# Side-chain replacements in a minibinder against SoxZ

The target is the thiosulfate oxidation carrier complex protein SoxZ, from Campylobacterota.

Target sequence: MANMKIKASARNGIVKCKVMMKHDMLTYDQAKAKGTEANFITHITAKAGGKVVLDMSTSQFLSKNPLIKFDFSAEGLKAGDMLEMTWTDLSGKTVTESKEIKGL

Starting binder: QILRISSLAVSFLELELKDIPVKVGDEAIGTMRDADGLPGRYRARVEEVTRDEDRVTVRLRFERLN

Structure prediction before any mutation:
């Protein structure tokens, strides 16, 4: 089972992306209530054709199994180029998955 | 803070957040880097908010300032 579900497609010079990251996103309050440790995604990076298109720090306020959507210019990309998604969580776990950008 | 964006090759970003007080028209200004790594000043504005029982979906629009 994949850790992420990634869709990326180019149309009219714009790459449109939808990424779901499988993660519990357990907050400090939720963890305390359950007698366990908080864990949530703290950083997300998106690369297209090797270039960073999104780089953000995130917090416990992202939803469980969060879905993000974003777009960027297809300029400089070619058929076969990948969208690469990386996230890191509070425990230090890092996950990277890639998907070919369709329609380039 | 809810999030910090440091690189901006995107024109919009839509996020699913836990239910928190956010509304259309909320904005922040900051420095971000473009796809070539060059810094610029940007305004991020909440363009759309959709709420359901346990989450809020927020759409952010980014605008380059001078």
């Amino acid at each position: 089972m994949a850790n992420m579900k990634i869709k990326a497609s180019a149309r009219n010079g714009i790459v449109k992306c939808k990424v779901m990251m499988k993660h519990d996103m357990l907050t400090y309050d939720q963890a305390k209530a359950k007698g366990t440790e908080a864990n949530f995604i703290t950083h997300i990076t998106a690369k297209a054709g090797g270039k960073v298109v999104l780089d953000m720090s995130t917090s416990q306020f992202l939803s469980k199994n969060p879905l993000i959507k974003f777009d960027f210019s297809a300029e400089g990309l070619k058929a076969g180029d990948m969208l690469e998604m990386t996230w890191t969580d509070l425990s230090g776990k890092t996950v990277t998955e890639s998907k070919e950008i369709k329609g380039l | 803070q809810i999030l910090r964006i440091s690189s901006l090759a995107v024109s919009f970003l839509e996020l699913e957040l836990k239910d928190i007080p956010v509304k259309v028209g909320d904005e922040a200004i900051g420095t971000m880097r473009d796809a070539d790594g060059l810094p610029g000043r940007y305004r991020a504005r909440v363009e759309e908010v959709t709420r359901d029982e346990d989450r809020v979906t927020v759409r952010l629009r980014f605008e380059r300032l001078n």

All structures and binding effects described here are computed predictions, and none has been measured.

## p.Phe12Tyr and p.Leu17Ser

Each trial alters the template, the best design so far, which at first is the starting binder. In its second strand, Phe12 lies against target Lys69, Phe70 and Asp71, while Leu17 touches target Leu62. Would you expect p.Phe12Tyr with p.Leu17Ser to be a gain or a loss for binding?

A predicted loss, so the template stays. Tyr12 keeps the same neighbours. Ser17 retains a backbone hydrogen bond to target Ser63 but leaves Leu62. Losing that nonpolar contact may be the cost, though neither replacement is tested alone.

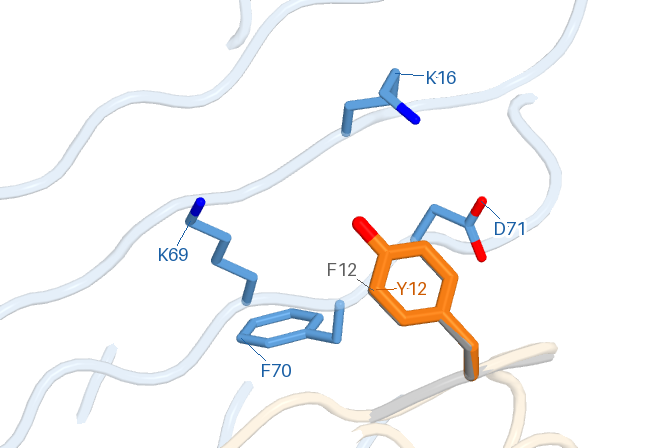
Binder p.Phe12Tyr beside target Lys16, Lys69, Phe70 and Asp71, with the old side chain gray, the new one orange and target residues blue. Here and below, any dashes link polar atoms that lie close in one sampled model; the discussion ignores those that don't recur across predictions.

## p.Glu14Trp and p.Leu17Met

In the binder's second strand, Glu14 forms a salt bridge with target Lys69, and Leu17 meets target Leu62. Is the binder predicted to bind better with p.Glu14Trp and p.Leu17Met?

No, worse. Met17 reaches target Phe61 as well as Leu62, but uncharged Trp14 cannot keep the salt bridge. Binder Ser11 and Phe12 also lose contacts, suggesting that the bulky ring may disturb this stretch.

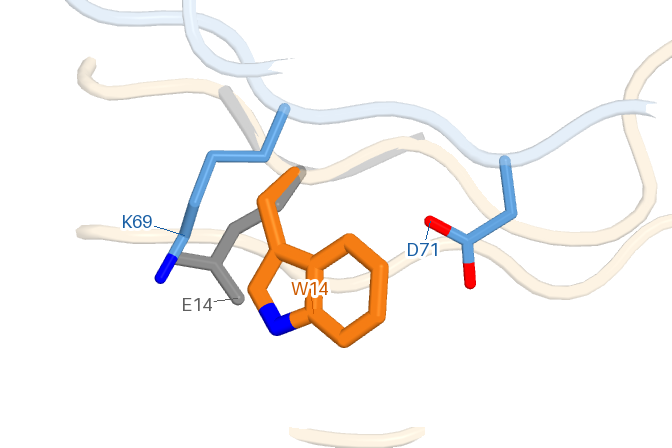
Binder p.Glu14Trp with target Lys69 and Asp71.

## p.Arg4Thr

Arg4, in the binder's first strand, pairs backbone to backbone with target Ser57. For predicted binding, is p.Arg4Thr an upgrade or a downgrade?

Neither; a sideways move, and the template stands. Thr4 makes the same hydrogen bond, which probably depends little on the side chain.

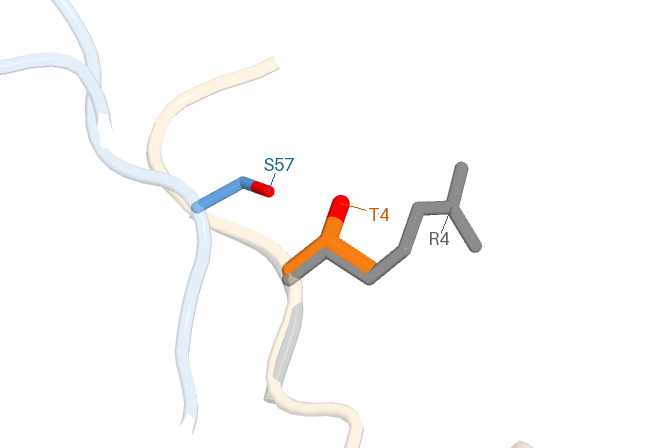
Binder p.Arg4Thr with target Ser57.

## p.Ile2Thr and p.Ala35Trp

Both positions lie in binder loops. Ile2 rests against target Phe61 and hydrogen-bonds through its backbone to Ser59, while Ala35 only grazes target Lys51 and Val52. In your view, is p.Ile2Thr with p.Ala35Trp a gain or a loss?

A large predicted loss. Trp35 reaches target Lys51 and Val53, but Thr2 has no lasting contact, and binder Glu14 loses its salt bridge. A loosened terminus, crowding by tryptophan, or both could be responsible.

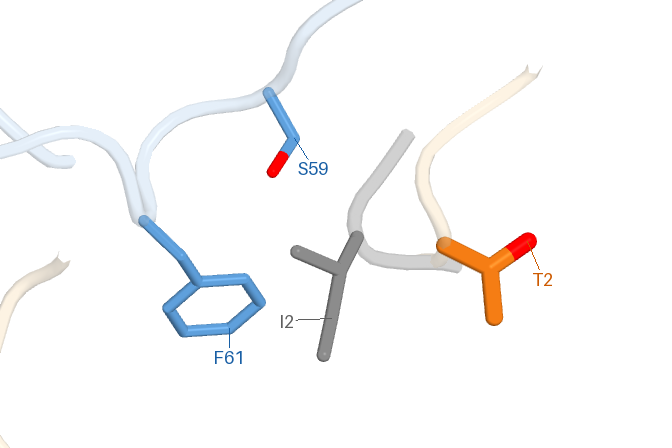
Binder p.Ile2Thr with target Ser59 and Phe61.

## p.Leu13Ala and p.Glu16Phe

In the binder's second strand, Leu13 nestles against target Met56 and Phe70, and Glu16 hydrogen-bonds to target Ser63 and Leu67. Is binding expected to improve with p.Leu13Ala and p.Glu16Phe?

No, it is predicted to be far worse. The binder cannot be placed reliably, so its new contacts are unknown. Alanine may leave a hydrophobic gap, and phenylalanine may fit poorly where a polar side chain sat.

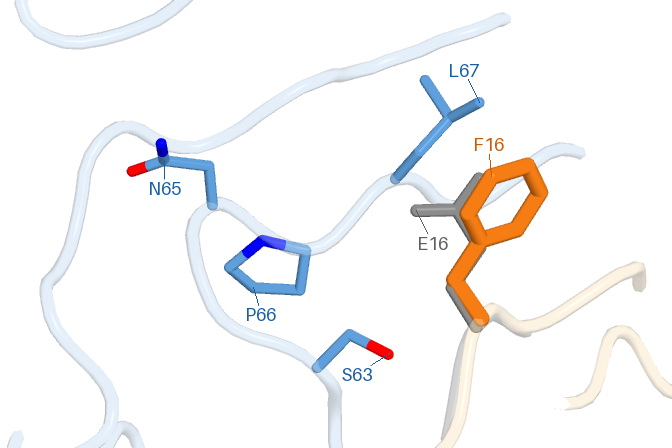
Binder p.Glu16Phe with target Ser63, Asn65, Pro66 and Leu67.

## p.Ile2Leu and p.Glu14Gln

Binder Ile2 contacts target Ser59 and Phe61, and binder Glu14 pairs its charge with target Lys69. For modelled binding, is p.Ile2Leu with p.Glu14Gln an upgrade or a downgrade?

Neither, so the template is unchanged. Leu2 preserves isoleucine's contacts. Gln14 keeps the backbone pairing with Lys69 without the salt bridge, and binder Ser11 loses its hydrogen bond to target Asp71. The salt bridge thus appears dispensable here.

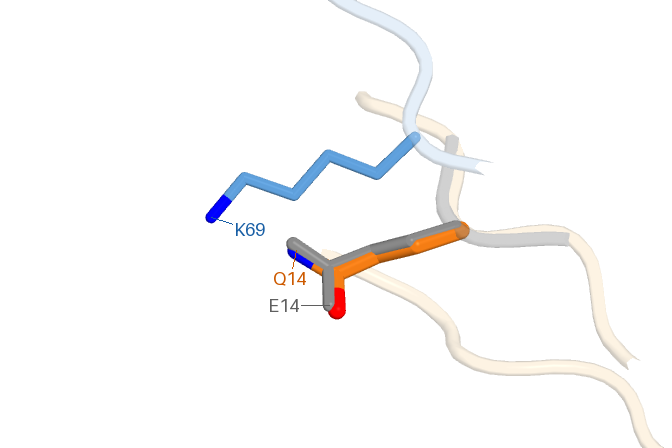
Binder p.Glu14Gln with target Lys69.

## p.Ile2Glu and p.Arg4Thr

Binder Ile2 sits against the ring of target Phe61, while binder Arg4 pairs with target Ser57. Would you call p.Ile2Glu with p.Arg4Thr a gain or a loss?

A loss, by prediction. Both positions keep their partners, so the contacts do not explain it. Since p.Arg4Thr alone is neutral, suspicion falls on Glu2, perhaps because a charge is poorly suited to lying against an aromatic ring.

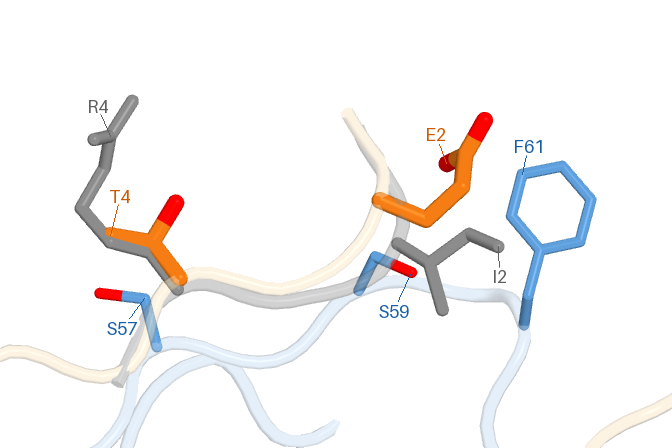
Binder p.Ile2Glu and p.Arg4Thr with target Ser57, Ser59 and Phe61.

## p.Ile2Asn and p.Arg4Tyr

The template still has Ile2 at target Ser59 and Phe61, and Arg4 at target Ser57. Does modelled binding improve with p.Ile2Asn and p.Arg4Tyr?

No, it worsens. Tyr4 holds the backbone pairing, but Asn2 merely brushes target Ser57, Thr58 and Ser59. This fits a preference for an aliphatic residue at position 2, although tyrosine may contribute.

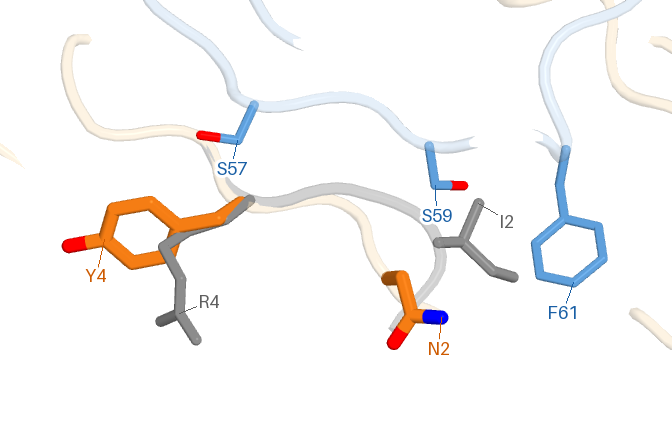
Binder p.Arg4Tyr and p.Ile2Asn with target Ser57, Ser59 and Phe61.

## p.Phe12Ile

Binder Phe12 spreads from the second strand across target Lys69, Phe70 and Asp71. For predicted binding, is p.Phe12Ile an upgrade or a downgrade?

An upgrade, and it becomes the template. Ile12 touches only Asp71 but now pairs with its backbone, and binder Leu13 reaches target Leu54. Beta-branched side chains favor extended conformations, so isoleucine plausibly helps the strands align.

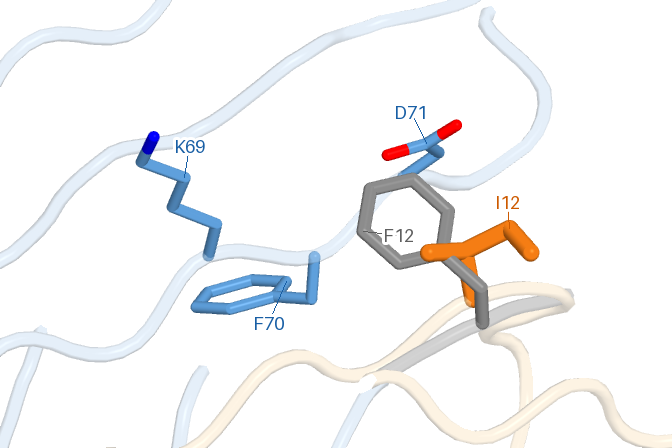
Binder p.Phe12Ile with target Lys69, Phe70 and Asp71.

## p.Ile2Phe and p.Ala9Trp

Binder Ile2 meets target Ser59 and Phe61. Ala9, in the loop after the binder's first strand, touches target Val53 and pairs with its backbone. Do you expect a gain or a loss from p.Ile2Phe with p.Ala9Trp?

A computed loss. Both positions lose those contacts: Phe2 skims target Ser57 and Thr58, and Trp9 skims target Ser73 and Glu75. One or both rings may be too large for the original fit.

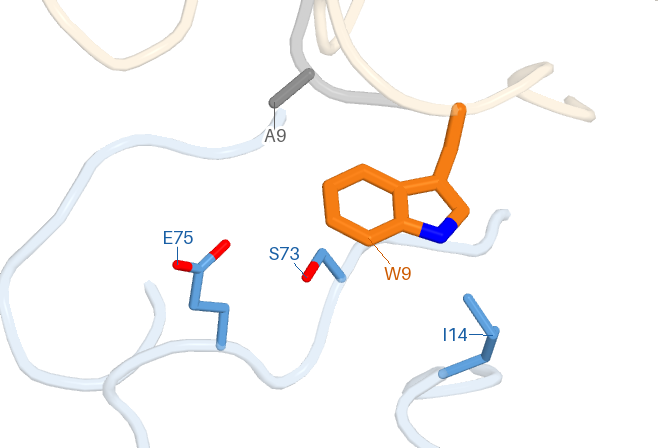
Binder p.Ala9Trp with target Ile14, Ser73 and Glu75, the old binder superimposed on the new pose.

## p.Ile20Val

Ile20, in the loop after the binder's second strand, makes only glancing contact with target Phe61. Is predicted binding better with p.Ile20Val?

No, about the same, and the template keeps Ile20. Val20 settles against Phe61 and binder Ala35 meets target Lys51, but these contacts apparently add little.

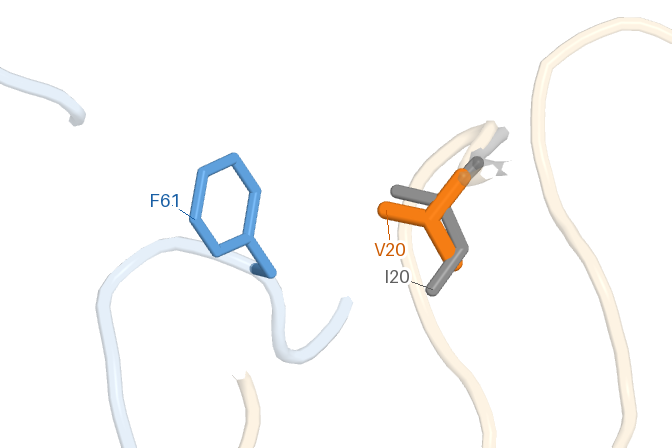
Binder p.Ile20Val with target Phe61.

## p.Val10Leu and p.Glu14Trp

Binder loop residue Val10 fits among target Leu54, Phe70 and Asp71, while binder Glu14 bridges to target Lys69. Is p.Val10Leu with p.Glu14Trp an upgrade or a downgrade?

A large predicted downgrade. Binder Leu10 and Ile12 no longer rest against Asp71, and the salt bridge disappears. Glutamine is tolerated at position 14, so added bulk at either site seems a likelier cause than lost charge alone.

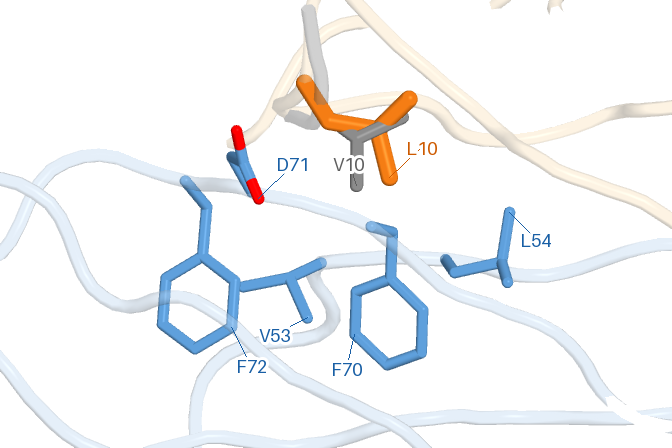
Binder p.Val10Leu with target Val53, Leu54, Phe70, Asp71 and Phe72.

## p.Ile12Met and p.Leu13Asp

In the binder's second strand, Ile12 pairs with target Asp71, and Leu13 touches target Leu54 and Met56. Would you judge p.Ile12Met with p.Leu13Asp a gain or a loss?

A large predicted loss, with no dependable arrangement of the complex. Burying aspartate against nonpolar residues is probably costly. Both trials that remove Leu13 end this way, though each carries another replacement.

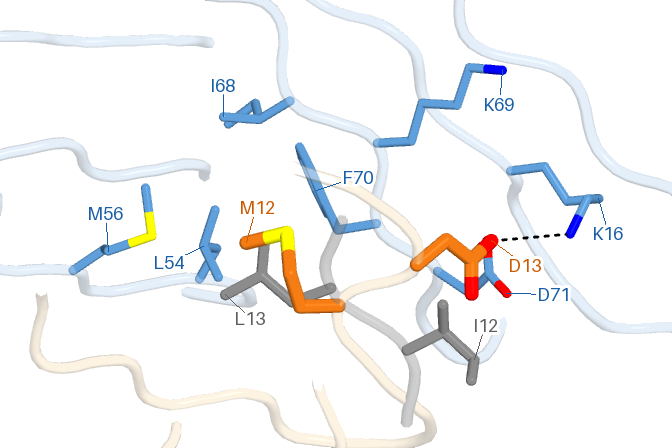
Binder p.Ile12Met and p.Leu13Asp with target Lys16, Leu54, Met56, Ile68, Lys69, Phe70 and Asp71.

## p.Arg4Thr and p.Glu16Thr

Binder Arg4 pairs with the backbone of target Ser57, and binder Glu16 with those of target Ser63 and Leu67. Is the binder expected to bind better with p.Arg4Thr and p.Glu16Thr?

No, about the same, so neither is kept. The pairings survive and Thr16 adds a hydrogen bond to Ser63, while binder Leu13, Leu15 and Leu17 shed contacts. These changes may offset each other.

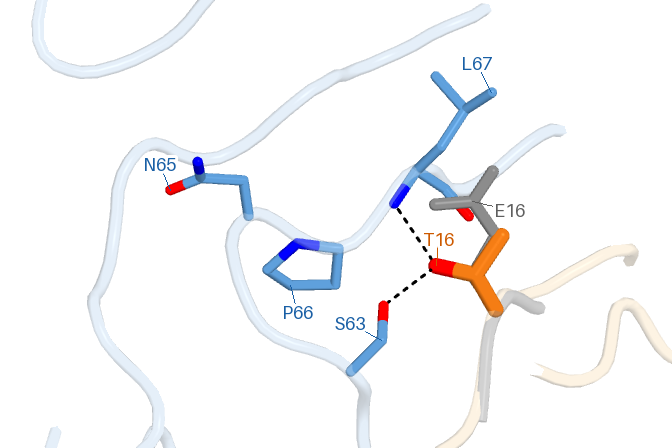
Binder p.Glu16Thr with target Ser63, Asn65, Pro66 and Leu67.

## p.Ile5Pro and p.Ser11Thr

Ile5, in the binder's first strand, leans on target Met56; Ser11, in its second, pairs with target Asp71. For computed binding, is p.Ile5Pro with p.Ser11Thr an upgrade or a downgrade?

A downgrade. Thr11 keeps its pairing, but Pro5 scarcely reaches target Asp55 and Met56, and binder Ile2, Leu13 and Glu14 lose contacts. Proline lacks an amide hydrogen and constrains the backbone, so it probably distorts the strand.

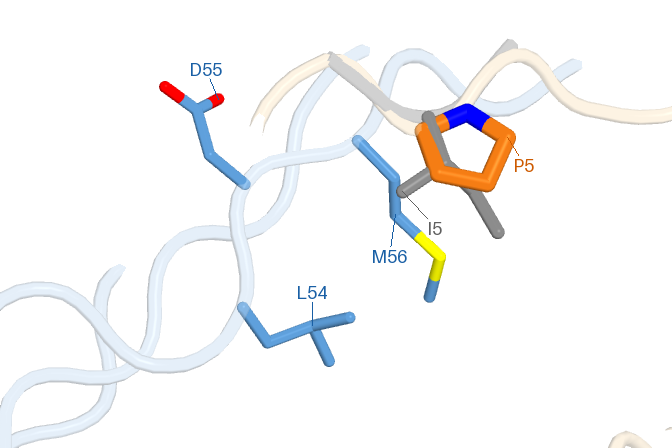
Binder p.Ile5Pro with target Leu54, Asp55 and Met56.

## p.Ser6His and p.Ile12Val

Ser6, in the binder's first strand, hydrogen-bonds to target Asp55, and binder Ile12 pairs with target Asp71. Is p.Ser6His with p.Ile12Val a gain or a loss, in your view?

Seemingly neither; the prediction is a wash, and the template stays. His6 adds contact with target Met56 and a hydrogen bond to Ser57, without evident benefit. Val12 preserves the Asp71 pairing, consistent with beta branching suiting this position.

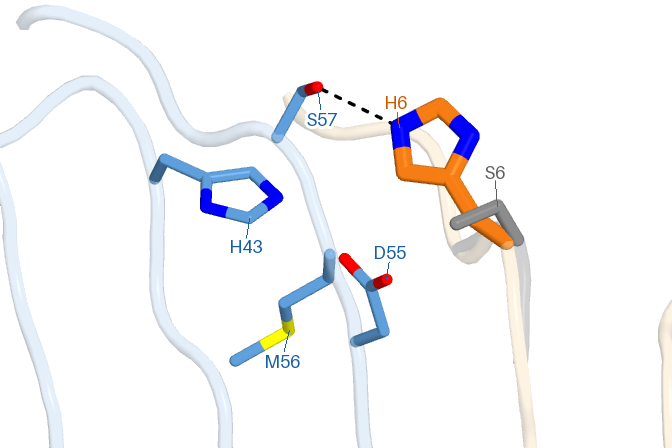
Binder p.Ser6His with target His43, Asp55, Met56 and Ser57.

## p.Ile20Val and p.Ala28Arg

Binder Ile20 grazes target Phe61, while Ala28, in the binder's third strand, has no stable target partner. Does predicted binding improve with p.Ile20Val and p.Ala28Arg?

Yes, and both enter the template. Val20 meets Phe61 and binder Ala35 meets target Lys51, just as with p.Ile20Val alone. That points to Arg28, by itself or together with Val20, yet it makes no persistent target contact. The contacts leave this gain unexplained.

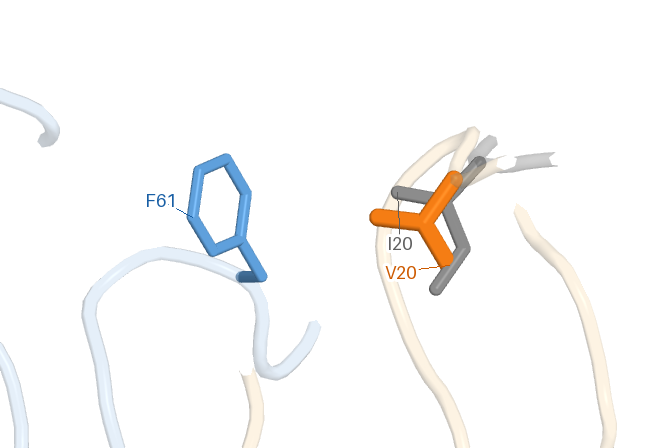
Binder p.Ile20Val with target Phe61.

## p.Ser7Arg and p.Met32Ala

Ser7, in the binder's first strand, touches target Asp55 and pairs with its backbone. Met32, in its third strand, has no regular target contact. Is p.Ser7Arg with p.Met32Ala an upgrade or a downgrade?

A predicted upgrade, and both are carried forward. Arg7 keeps Asp55 and reaches target Val52. Binder Val10 and Ser11 gain contacts, while Ile5, Leu13 and Leu15 lose some. Arginine's reach and its charge near aspartate may help, but its effect cannot be separated from that of Ala32.

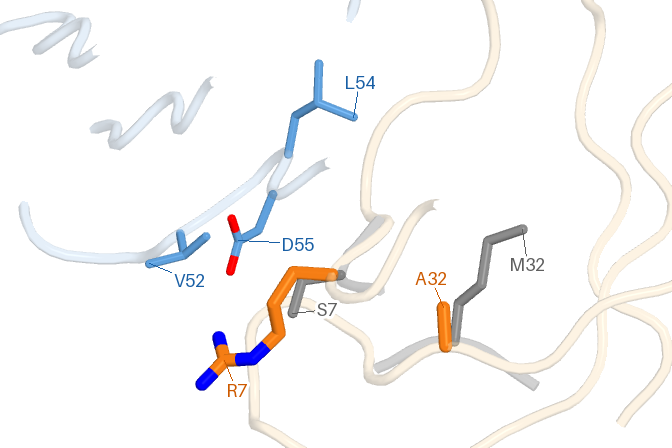
Binder p.Ser7Arg and p.Met32Ala with target Val52, Leu54 and Asp55.

## p.Ser7Arg, p.Phe12Ile, p.Ile20Val, p.Ala28Arg and p.Met32Ala together

The best design carries these five replacements. It is predicted to bind far better than the starting binder, and its interface is modelled with confidence.

Final binder: QILRISRLAVSILELELKDVPVKVGDERIGTARDADGLPGRYRARVEEVTRDEDRVTVRLRFERLN

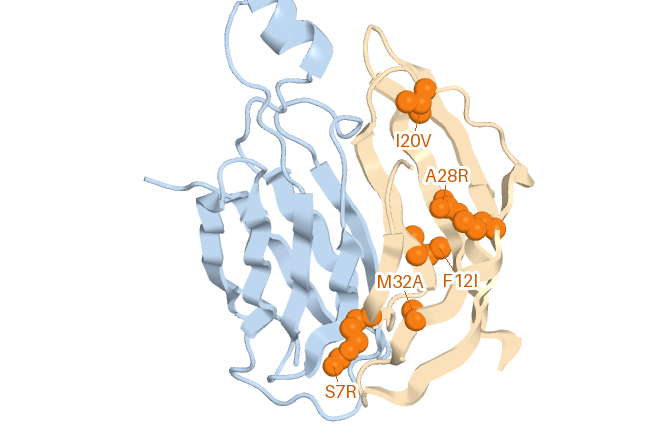
The whole final complex, with the target pale blue, the binder pale orange and side chains that differ from the start as orange spheres.

The predictions favor a binder that pairs its backbone with SoxZ along two stretches. Binder positions 4, 6, 7 and 9 follow target Ser57, Asp55 and Val53, while positions 11, 12, 14 and 16 follow target Asp71, Lys69 and Ser63. Positions 4, 6 and 16 tolerate some variation when that pairing survives, and position 14 accepts glutamate or glutamine. The clearest preference is for isoleucine over phenylalanine at position 12, where valine also seems to serve.

Around this framework, the predictions favor aliphatic side chains: isoleucine or leucine at binder position 2, Val10 against target Leu54 and Phe70, Leu13 against target Met56, and Leu17 against target Leu62. Binder Lys18 hydrogen-bonds to the target's loops but is never varied. Arginines at binder positions 7 and 28 are favored alongside their companion replacements.

The designs predicted to bind worse suggest avoiding polar residues at binder positions 2, 13 and 17, a shortened side chain at 13, proline in the first strand, and extra bulk at 2, 9, 10 or 14. These cautions all come from paired replacements, so each remains an inference.